# Side-chain swaps in a minibinder against plant MinD

The target was the putative septum site-determining protein MinD from Embryophyta.

Target sequence: MISLQPFPNSFNTQKHHHPKNKPKTSTTAIKSLLQYNRKPQLAGDTPRVVVITSGKGGVGKTTTTANVGLSLARLGLSVVAVDADVGLRNLDLLLGLENRVNYTLVEVLNGDCRLDQALVRDKRWSNFELLCISKPRSKLPIGFGGKALVWLVEALKDRQEGCPDFILIDCPAGIDAGFITAITPANEAVLVTTPDITSLRDADRVTGLLECDGIRDIKMIVNRVRTDMIKGEDMMSVLDVQEMLGLALLGVIPEDSEVIRSTNRGFPLVLNKPPTLAGLAFEQAAWRLVEQDSMQAVMMEEEPKKRGWFSFFGG

Starting minibinder: NEFADVIIFNLKVYALDGTEEQKKEAQEYIELLKENKDELSDEEIVDIYREFFKKRIEKKLFGEDDDD

Structure prediction before any mutation:
């Protein structure tokens, strides 16, 4: 009957207009039960499935996934972050969870465990769960692909805890089979790029592939923007990026040496106290992602084109 | 103040695709920050910004149903 350890409430949860007789405290068992009944909801009973992608490696995609995801969770939104970057197990390392990943999606699909056993939680935060697709050095089952991730999304949607508000999929860099697998269940994308011309050309190619797969709700984060440009309010590179790609911007992330330190420590940047410049910017991007309605909901009256990845890849 | 610089820059980015109401609101915050950034600590600037967005996000998620 009594709830376990109540989570300290670092985010002021909005109440019904009739003030409840319960104070905002982190310690009461009844507050824990009410939090489940009062969780924010964005799109009813359908999660926002967002693939986090990039045109090339080394632009900060995994850092973005972790820090945007934790920023969403700090708002009280439920987040499942899926590490779909097979072969490079970076999301768990960045979160400091590498020794806590006992089961993965592969083990769930094999019947070796339940889905809830593969979801990794941590005491440093609430409302955020990690799921890895596979263990290091494990072979993926024959025929593993996007259908497995579609199954995962449906299983999460129907779970007893309720549908997550966000499912973030950390996509492998590039445009190979791993990319196709990771984007299959997504209806939104966040494209991470840097402001140099080669990164932008790669981003443009990825944008085209996302659109061919029917993902039209594509938003962009521009990472590693020089702080002297930010101080000088030099918008030229941001405007050039917007003109070249034609995508909505969630924001820019400044160059920040604390990003590398966060990675080396296995401690997420957005949890840093005092805050860092990049941590604040990731928080801004996450909050803007919440504010923007999904284009999927707006455009539900039109079916996506059937030019999908078969046509694009010569299938 | 580097935190104010980051906030201002991203408010300008936000305004590029914003509604006229959103553009006006962003500009008001930019002016407030520019007027006060030299007098506020880094922590104060971050706290003010987070409170601003917290209210906007709560409105989006729960609607306007709180009366004082």
């Amino acid at each position: 009957m009594i709830s376990l350890q109540p989570f300290p409430n670092s985010f002021n949860t909005q109440k019904h207009h009739h003030p409840k007789n319960k104070p905002k405290t982190s310690t009461t068992a009844i507050k824990s039960l009410l939090q489940y009944n009062r969780k924010p909801q964005l799109a009813g009973d359908t999660p926002r499935v967002v693939v986090i992608t990039s045109g090339k490696g080394g632009v900060g995609k995994t850092t973005t996934t972790a820090n945007v995801g934790l920023s969403l969770a700090r708002l009280g939104l439920s987040v499942v972050a899926v590490d779909a970057d097979v072969g490079l197990r970076n999301l768990d390392l960045l979160l400091g969870l590498e020794n806590r990943v006992n089961y993965t999606l592969v083990e769930v699909l094999n019947g070796d465990c339940r889905l809830d056993q593969a979801l990794v939680r941590d005491k440093r935060w609430s409302n955020f769960e990690l799921l890895c697709i596979s263990k290091p050095r494990s072979k993926l089952p024959i025929g593993f692909g996007g259908k497995a991730l579609v199954w995962l999304v449906e299983a999460l949607k129907d779970r007893q805890e309720g549908c997550p508000d966000f499912i973030l999929i950390d996509c492998p860099a590039g445009i190979d089979a791993g990319f196709i697998t990771a984007i299959t269940p997504a209806n939104e994308a966040v494209l991470v790029t840097t402001p140099d011309i080669t990164s932008l050309r790669d981003a443009d190619r990825v944008t085209g592939l996302l659109e061919c797969d029917g993902i039209r709700d594509i938003k962009m984060i521009v990472n590693r923007v020089r702080t002297d440009m930010i101080k000088g309010e030099d918008m030229m590179s941001v405007l050039d990026v917007q003109e070249m790609l034609g995508l909505a911007l969630l924001g820019v992330i400044p160059e920040d040496s604390e990003v590398i330190r966060s990675t080396n420590r296995g401690f997420p940047l957005v949890l840093n106290k005092p805050p860092t410049l990049a941590g604040l910017a990731f928080e801004q991007a996450a909050w803007r992602l919440v504010e923007q309605d999904s284009m999927q909901a707006v455009m539900m009256e039109e079916e996506p084109k059937k030019r999908g990845w078969f046509s694009f890849f010569g299938g | 103040n580097e935190f104010a610089d980051v906030i201002i820059f991203n408010l300008k980015v936000y305004a590029l695709d914003g509604t006229e109401e959103q553009k006006k609101e962003a500009q008001e915050y930019i002016e407030l920050l520019k007027e006060n950034k030299d007098e506020l600590s880094d922590e104060e600037i971050v706290d003010i910004y987070r409170e601003f967005f917290k209210k906007r996000i709560e409105k989006k998620l729960f609607g306007e149903d709180d009366d004082d």

All structures and changes in binding described here were predicted by computation, and none was measured.

## 1. F62L

What F62L produced was essentially unaltered predicted binding, so the starting design was kept. F62, on the binder's third helix, had rested against P40 in a target loop. The smaller leucine gave up that contact and only grazed the target's L33. Aromatic rings often stack well against proline, but this pairing appeared to contribute little.

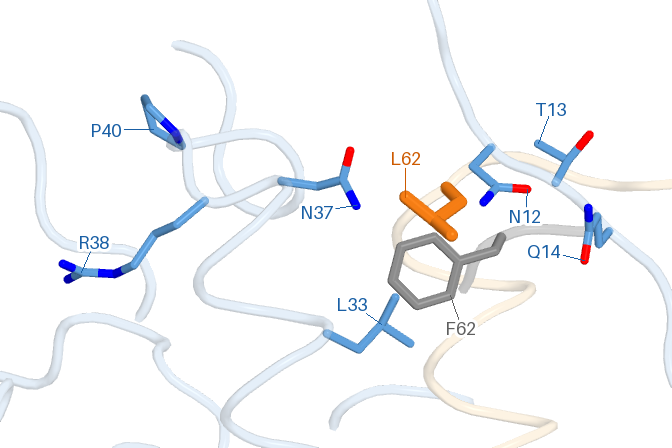
F62L among target residues including L33, R38 and P40, with the old side chain in gray, the new one in orange and the target in blue. Dashes in these pictures mark polar contacts in a single prediction; a bond that most other predictions lack is treated as absent in the text.

## 2. F9R/F53L

Introducing F9R/F53L sharply lowered predicted binding, and the variant was dropped. F9, on the binder's first helix, had been nestled among the target's I230, E233, D234, M235, V238 and V252. The variant bound in a different pose, with R9 making no lasting contact. On the third helix, L53 still met the target's W287, as F53 had.

Despite its acidic neighbours, the site around F9 was largely hydrophobic, and burying a charge there would be costly. F9R was therefore the likelier cause, although the two swaps were not separated.

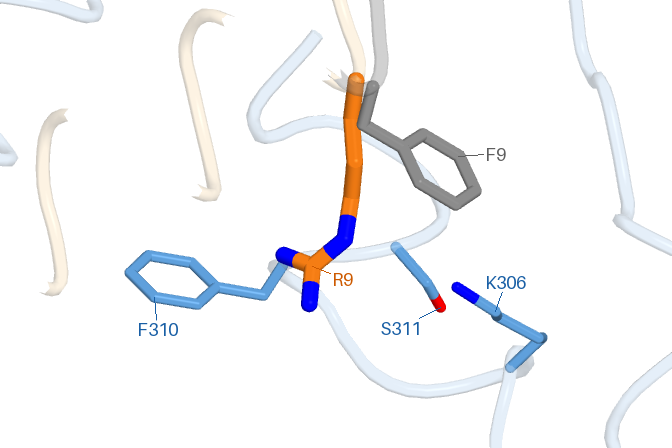
F9R with target residues K306, F310 and S311, the old binder laid onto the new pose.

## 3. K59S

The binder with K59S was predicted to be comparable to the best design so far, which stayed in place. The pose moved somewhat, but neither lysine nor serine at this third-helix position held a steady contact with the target. Shortening the side chain and removing its charge thus had no evident interaction to disturb.

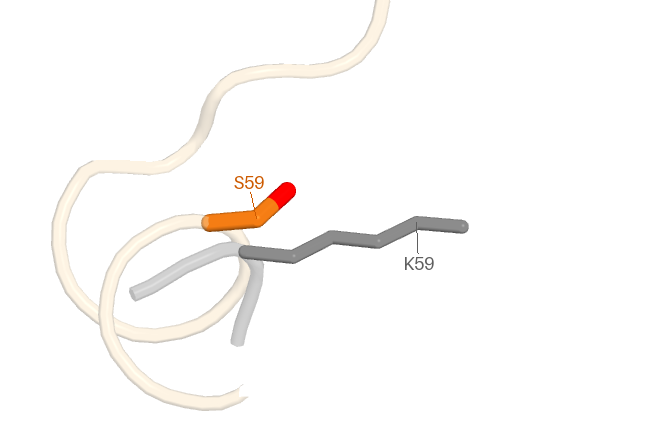
K59S, with the old binder laid onto the new pose and no target residue close enough to draw.

## 4. L16A/L61R

Predicted binding with L16A/L61R worsened greatly, and neither swap was retained. The binder's L16, on the first helix, had touched the target's L239, while L61, on the third, had lain against the target's P40, L77 and V290.

The variant could not be placed reliably, so its new contacts were unknown. Alanine would shrink one hydrophobic contact and arginine would bring a charge into another. Either or both could have caused the loss.

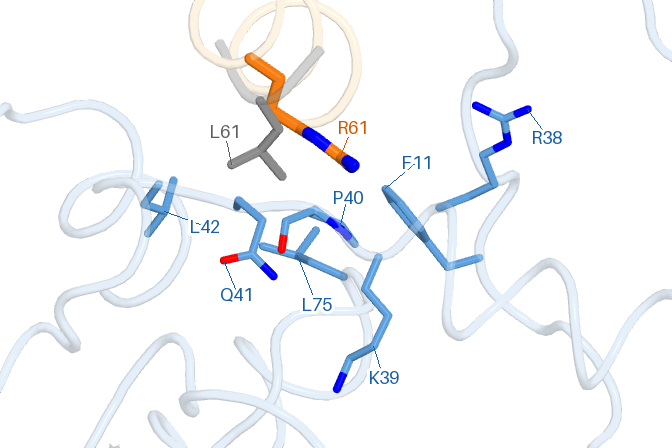
L61R near target residues including P40, Q41, L42 and L75, the variant laid onto the earlier design's pose.

## 5. E2D/D66Q

What E2D/D66Q gave was about the same predicted binding, and the starting design remained the best so far. At the beginning of the binder's first helix, the shorter D2 leaned on the target's L277 just as E2 had. Position 66, in the binder's acidic tail, had no steady partner before or after. A shift in pose brought the binder's L16 against the target's Q242, without a net benefit.

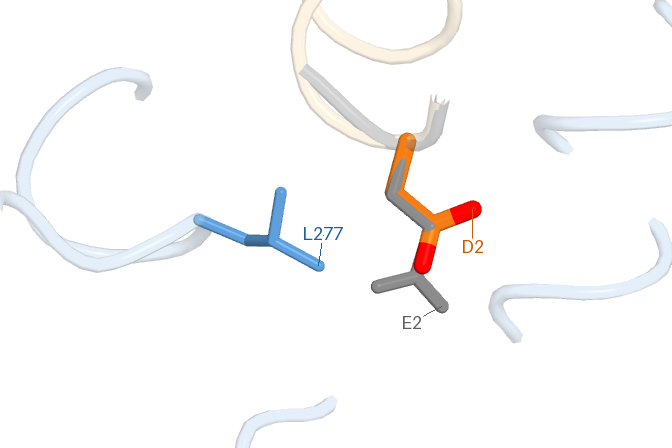
E2D beside the target's L277, the old binder laid onto the new pose.

## 6. F9K/K59L

Introducing F9K/K59L cut predicted binding severely, and the pair was discarded. The binder adopted a different pose, in which K9 kept none of the phenylalanine's contacts with the target patch around I230, M235 and V252. L59, like the lysine before it, did not engage the target.

Position 59 had already tolerated serine, and both variants with a positive charge at position 9 had lost the original pose. Together these results suggested that F9 was a hydrophobic anchor, though it was never swapped alone.

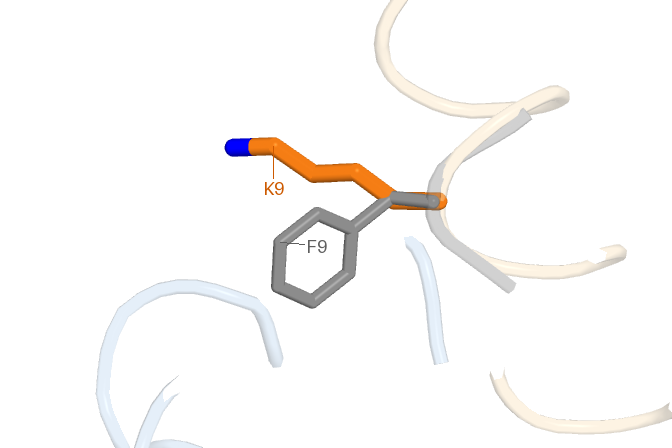
F9K, with the old binder laid onto the new pose and no target residue near enough to be shown.

## 7. K12Y/V46W

The binder with K12Y/V46W was predicted to be far weaker than the best design so far and was set aside. K12, on the first helix, had formed a salt bridge with the target's E233 and touched M235. Tyrosine touched both but could not supply the charge pairing. On the third helix, W46 kept the valine's contact with the target's L280 and also reached P275.

As the pose shifted, the binder's E2 gained a salt bridge to the target's K231 and its K60 met the target's V290, while its F3 left the target's T276. These gains did not compensate. The missing bridge to E233, crowding by the bulky tryptophan, or both may have been responsible.

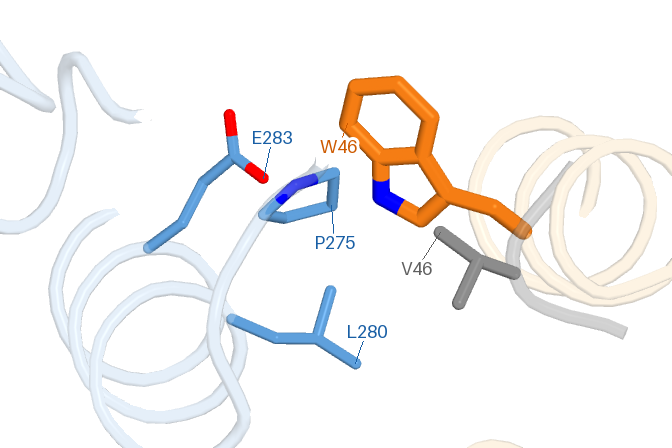
V46W with target residues P275, L280 and E283.

## 8. Y14D

Predicted binding with Y14D held roughly steady, and the swap was not adopted. Y14, on the binder's first helix, had lain against the target's R288 and E291, with a backbone hydrogen bond to the former and a hydrogen bond to the latter. In a shifted pose, aspartate replaced all of this with a salt bridge to R288. The charge pair seemed to be a fair trade for the ring and its hydrogen bonds.

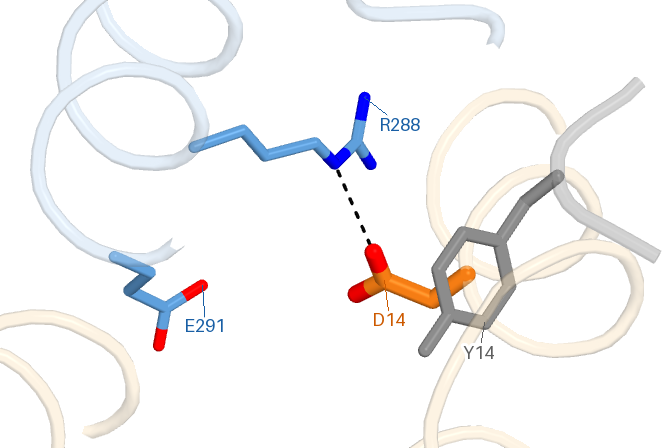
Y14D with the target's R288 and E291.

## 9. L61M

What L61M produced was little change in predicted binding, leaving the starting design in place. Methionine preserved the leucine's contacts with the target's P40, L77 and V290 and added L75. With the pose shifted, its backbone also hydrogen-bonded to that of the target's Q41. The patch evidently accepted another flexible hydrophobic side chain, but the extra contacts brought no clear gain.

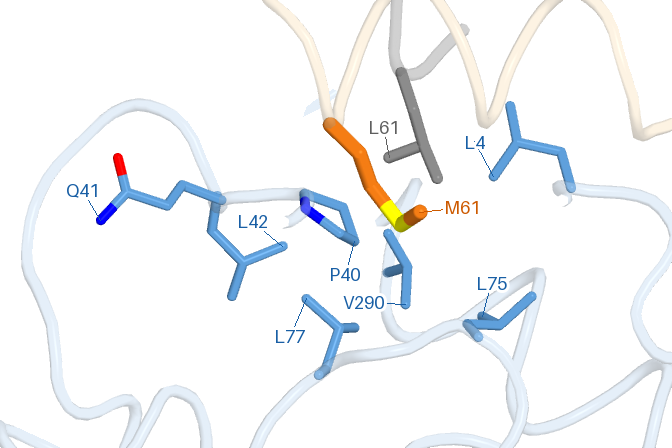
L61M among target residues including P40, Q41, L75, L77 and V290.

## 10. L16I/R50Y

Introducing L16I/R50Y raised predicted binding, and this variant became the best design so far. On the first helix, I16 kept the contact with the target's L239 and added V238 and L249. On the third, R50 had formed a salt bridge with the target's E283 and lain against W287, but had also sat near the like-charged R74. Y50 hydrogen-bonded to E283, stayed against W287 and reached the target's I30 and L280.

The pose shifted too. The binder's N10 gained a backbone hydrogen bond to the target's Q284, and its V13 met the target's V252 and R288. Meanwhile the binder's F3 lost the target's T276, and F9 lost E233 and D234. Relief of charge repulsion and fuller hydrophobic contact were plausible reasons for the improvement, but neither swap could be credited alone.

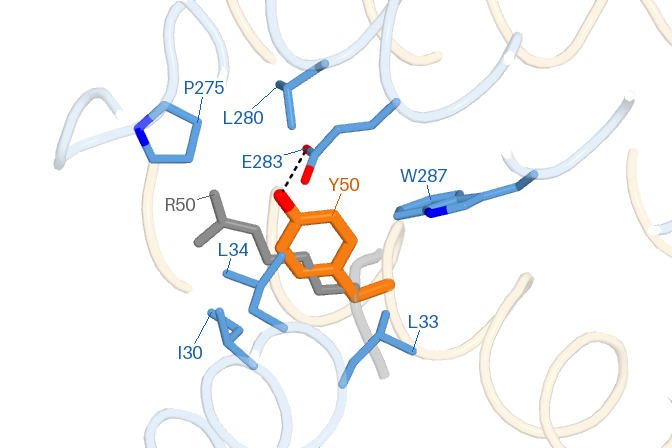
R50Y with target residues including I30, L280, E283 and W287, the old binder laid onto the new pose.

## 11. F3Y

The binder with F3Y was predicted to be stronger than the best design so far, so the swap was carried forward with L16I/R50Y. F3, early in the first helix, had rested against the target's P275, L277 and L280. Tyrosine kept its ring against both leucines and hydrogen-bonded to the backbone of P275.

Elsewhere, the binder's F9 regained the target's E233 and D234, its I16 lost the target's V238, and its E58 and F62 lost the target's Y36. This single swap probably helped because the added hydroxyl could satisfy a backbone carbonyl in the target's loop while the ring still covered the hydrophobic surface.

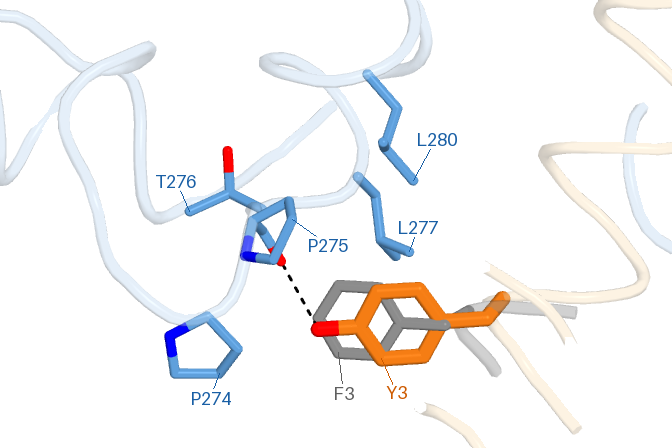
F3Y with target residues P274, P275, T276, L277 and L280.

## 12. Y29I/K54A

Predicted binding with Y29I/K54A held at about the same level, and neither swap was kept. Position 29, on the binder's second helix, had no steady target contact with either side chain. On the third helix, alanine gave up the contact of K54 with the target's L33, which appeared dispensable.

The pose shifted, trading contacts along the binder's first helix. F9, for example, gained the target's V238 but lost V225 and D234, and Y14 recovered a backbone hydrogen bond to the target's R288.

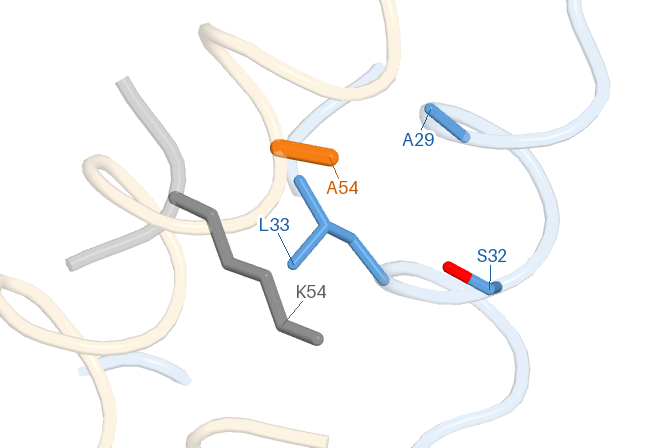
K54A with target residues A29, S32 and L33.

## 13. D5Y/L11Y

What D5Y/L11Y produced was much weaker predicted binding, and the variant was rejected. Both positions lay on the binder's first helix, where D5 had touched the target's K231 and L11 had only brushed Q284.

No dependable pose emerged, so new contacts could not explain the result. Removing an acid beside a target lysine may have hurt, or the bulky rings may have disturbed the seating of the helix.

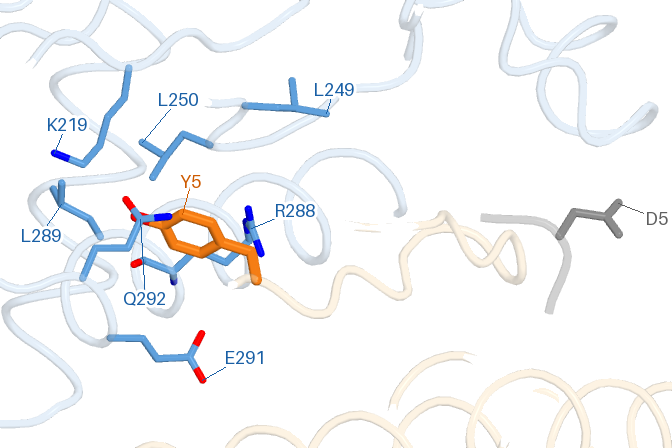
D5Y near target residues including L249, R288 and E291, the variant laid onto the earlier design's pose.

## 14. F62Y

Introducing F62Y left predicted binding essentially intact, and the swap was not taken up. In the best design so far, F62 had lain along the target's R38, K39 and P40. In a shifted pose, tyrosine touched Y36, R38 and P40 and made a backbone hydrogen bond with R38. As with the earlier leucine, the rearranged contacts made little difference, suggesting a permissive position.

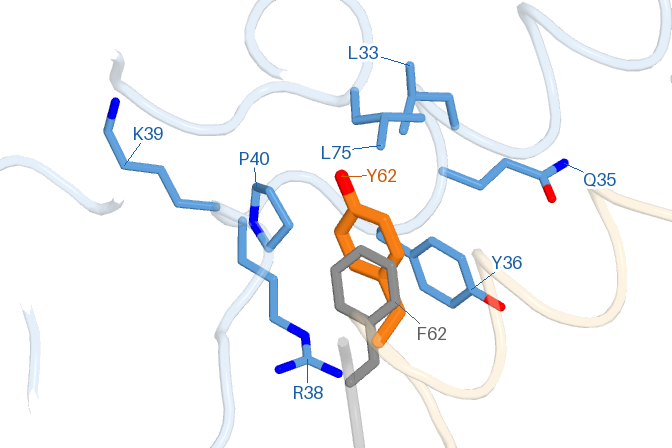
F62Y with target residues including Y36, R38, K39 and P40.

## The final design and what the target favored

The best design overall carried F3Y/L16I/R50Y. It was predicted to bind far better than the starting design, with a confidently modelled interface.

Final sequence: NEYADVIIFNLKVYAIDGTEEQKKEAQEYIELLKENKDELSDEEIVDIYYEFFKKRIEKKLFGEDDDD

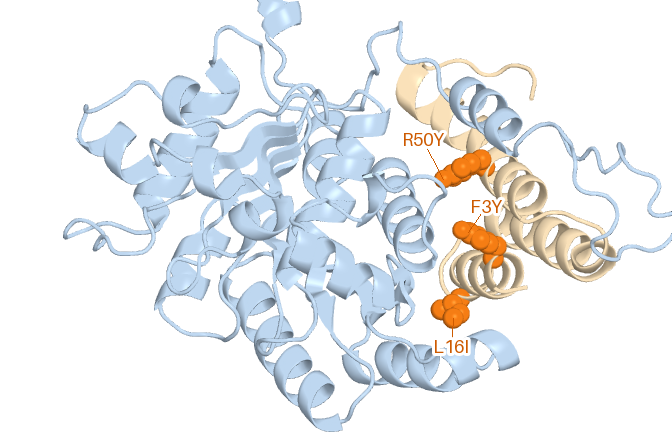
The final complex, with the target in pale blue, the binder in pale orange and the side chains that differ from the start as orange spheres.

The binder's first and third helices carried most of the interface. On the first, the predictions favored tyrosine at position 3, with its ring against the target's L277 and L280 and a hydrogen bond to the P275 backbone. They supported keeping F9 among the target's I230, M235 and V252, and K12 paired with the target's E233. Isoleucine at 16, against the target's L239 and L249, was favored together with tyrosine at 50 on the third helix, which covered the target's L280 and W287 and hydrogen-bonded to E283. Position 61 accepted leucine or methionine against the target's P40, L77 and V290. Binder positions 2, 14, 29, 54, 59, 62 and 66 tolerated swaps without a clear gain.

The predictions argued against a positive charge at position 9, and against the pairs L16A/L61R, K12Y/V46W and D5Y/L11Y, although blame within each pair remained unresolved. Overall, they favored keeping hydrophobic patches covered and placing tyrosine where its ring and hydroxyl could both find partners, while added bulk or extra contacts alone were no assurance of improvement.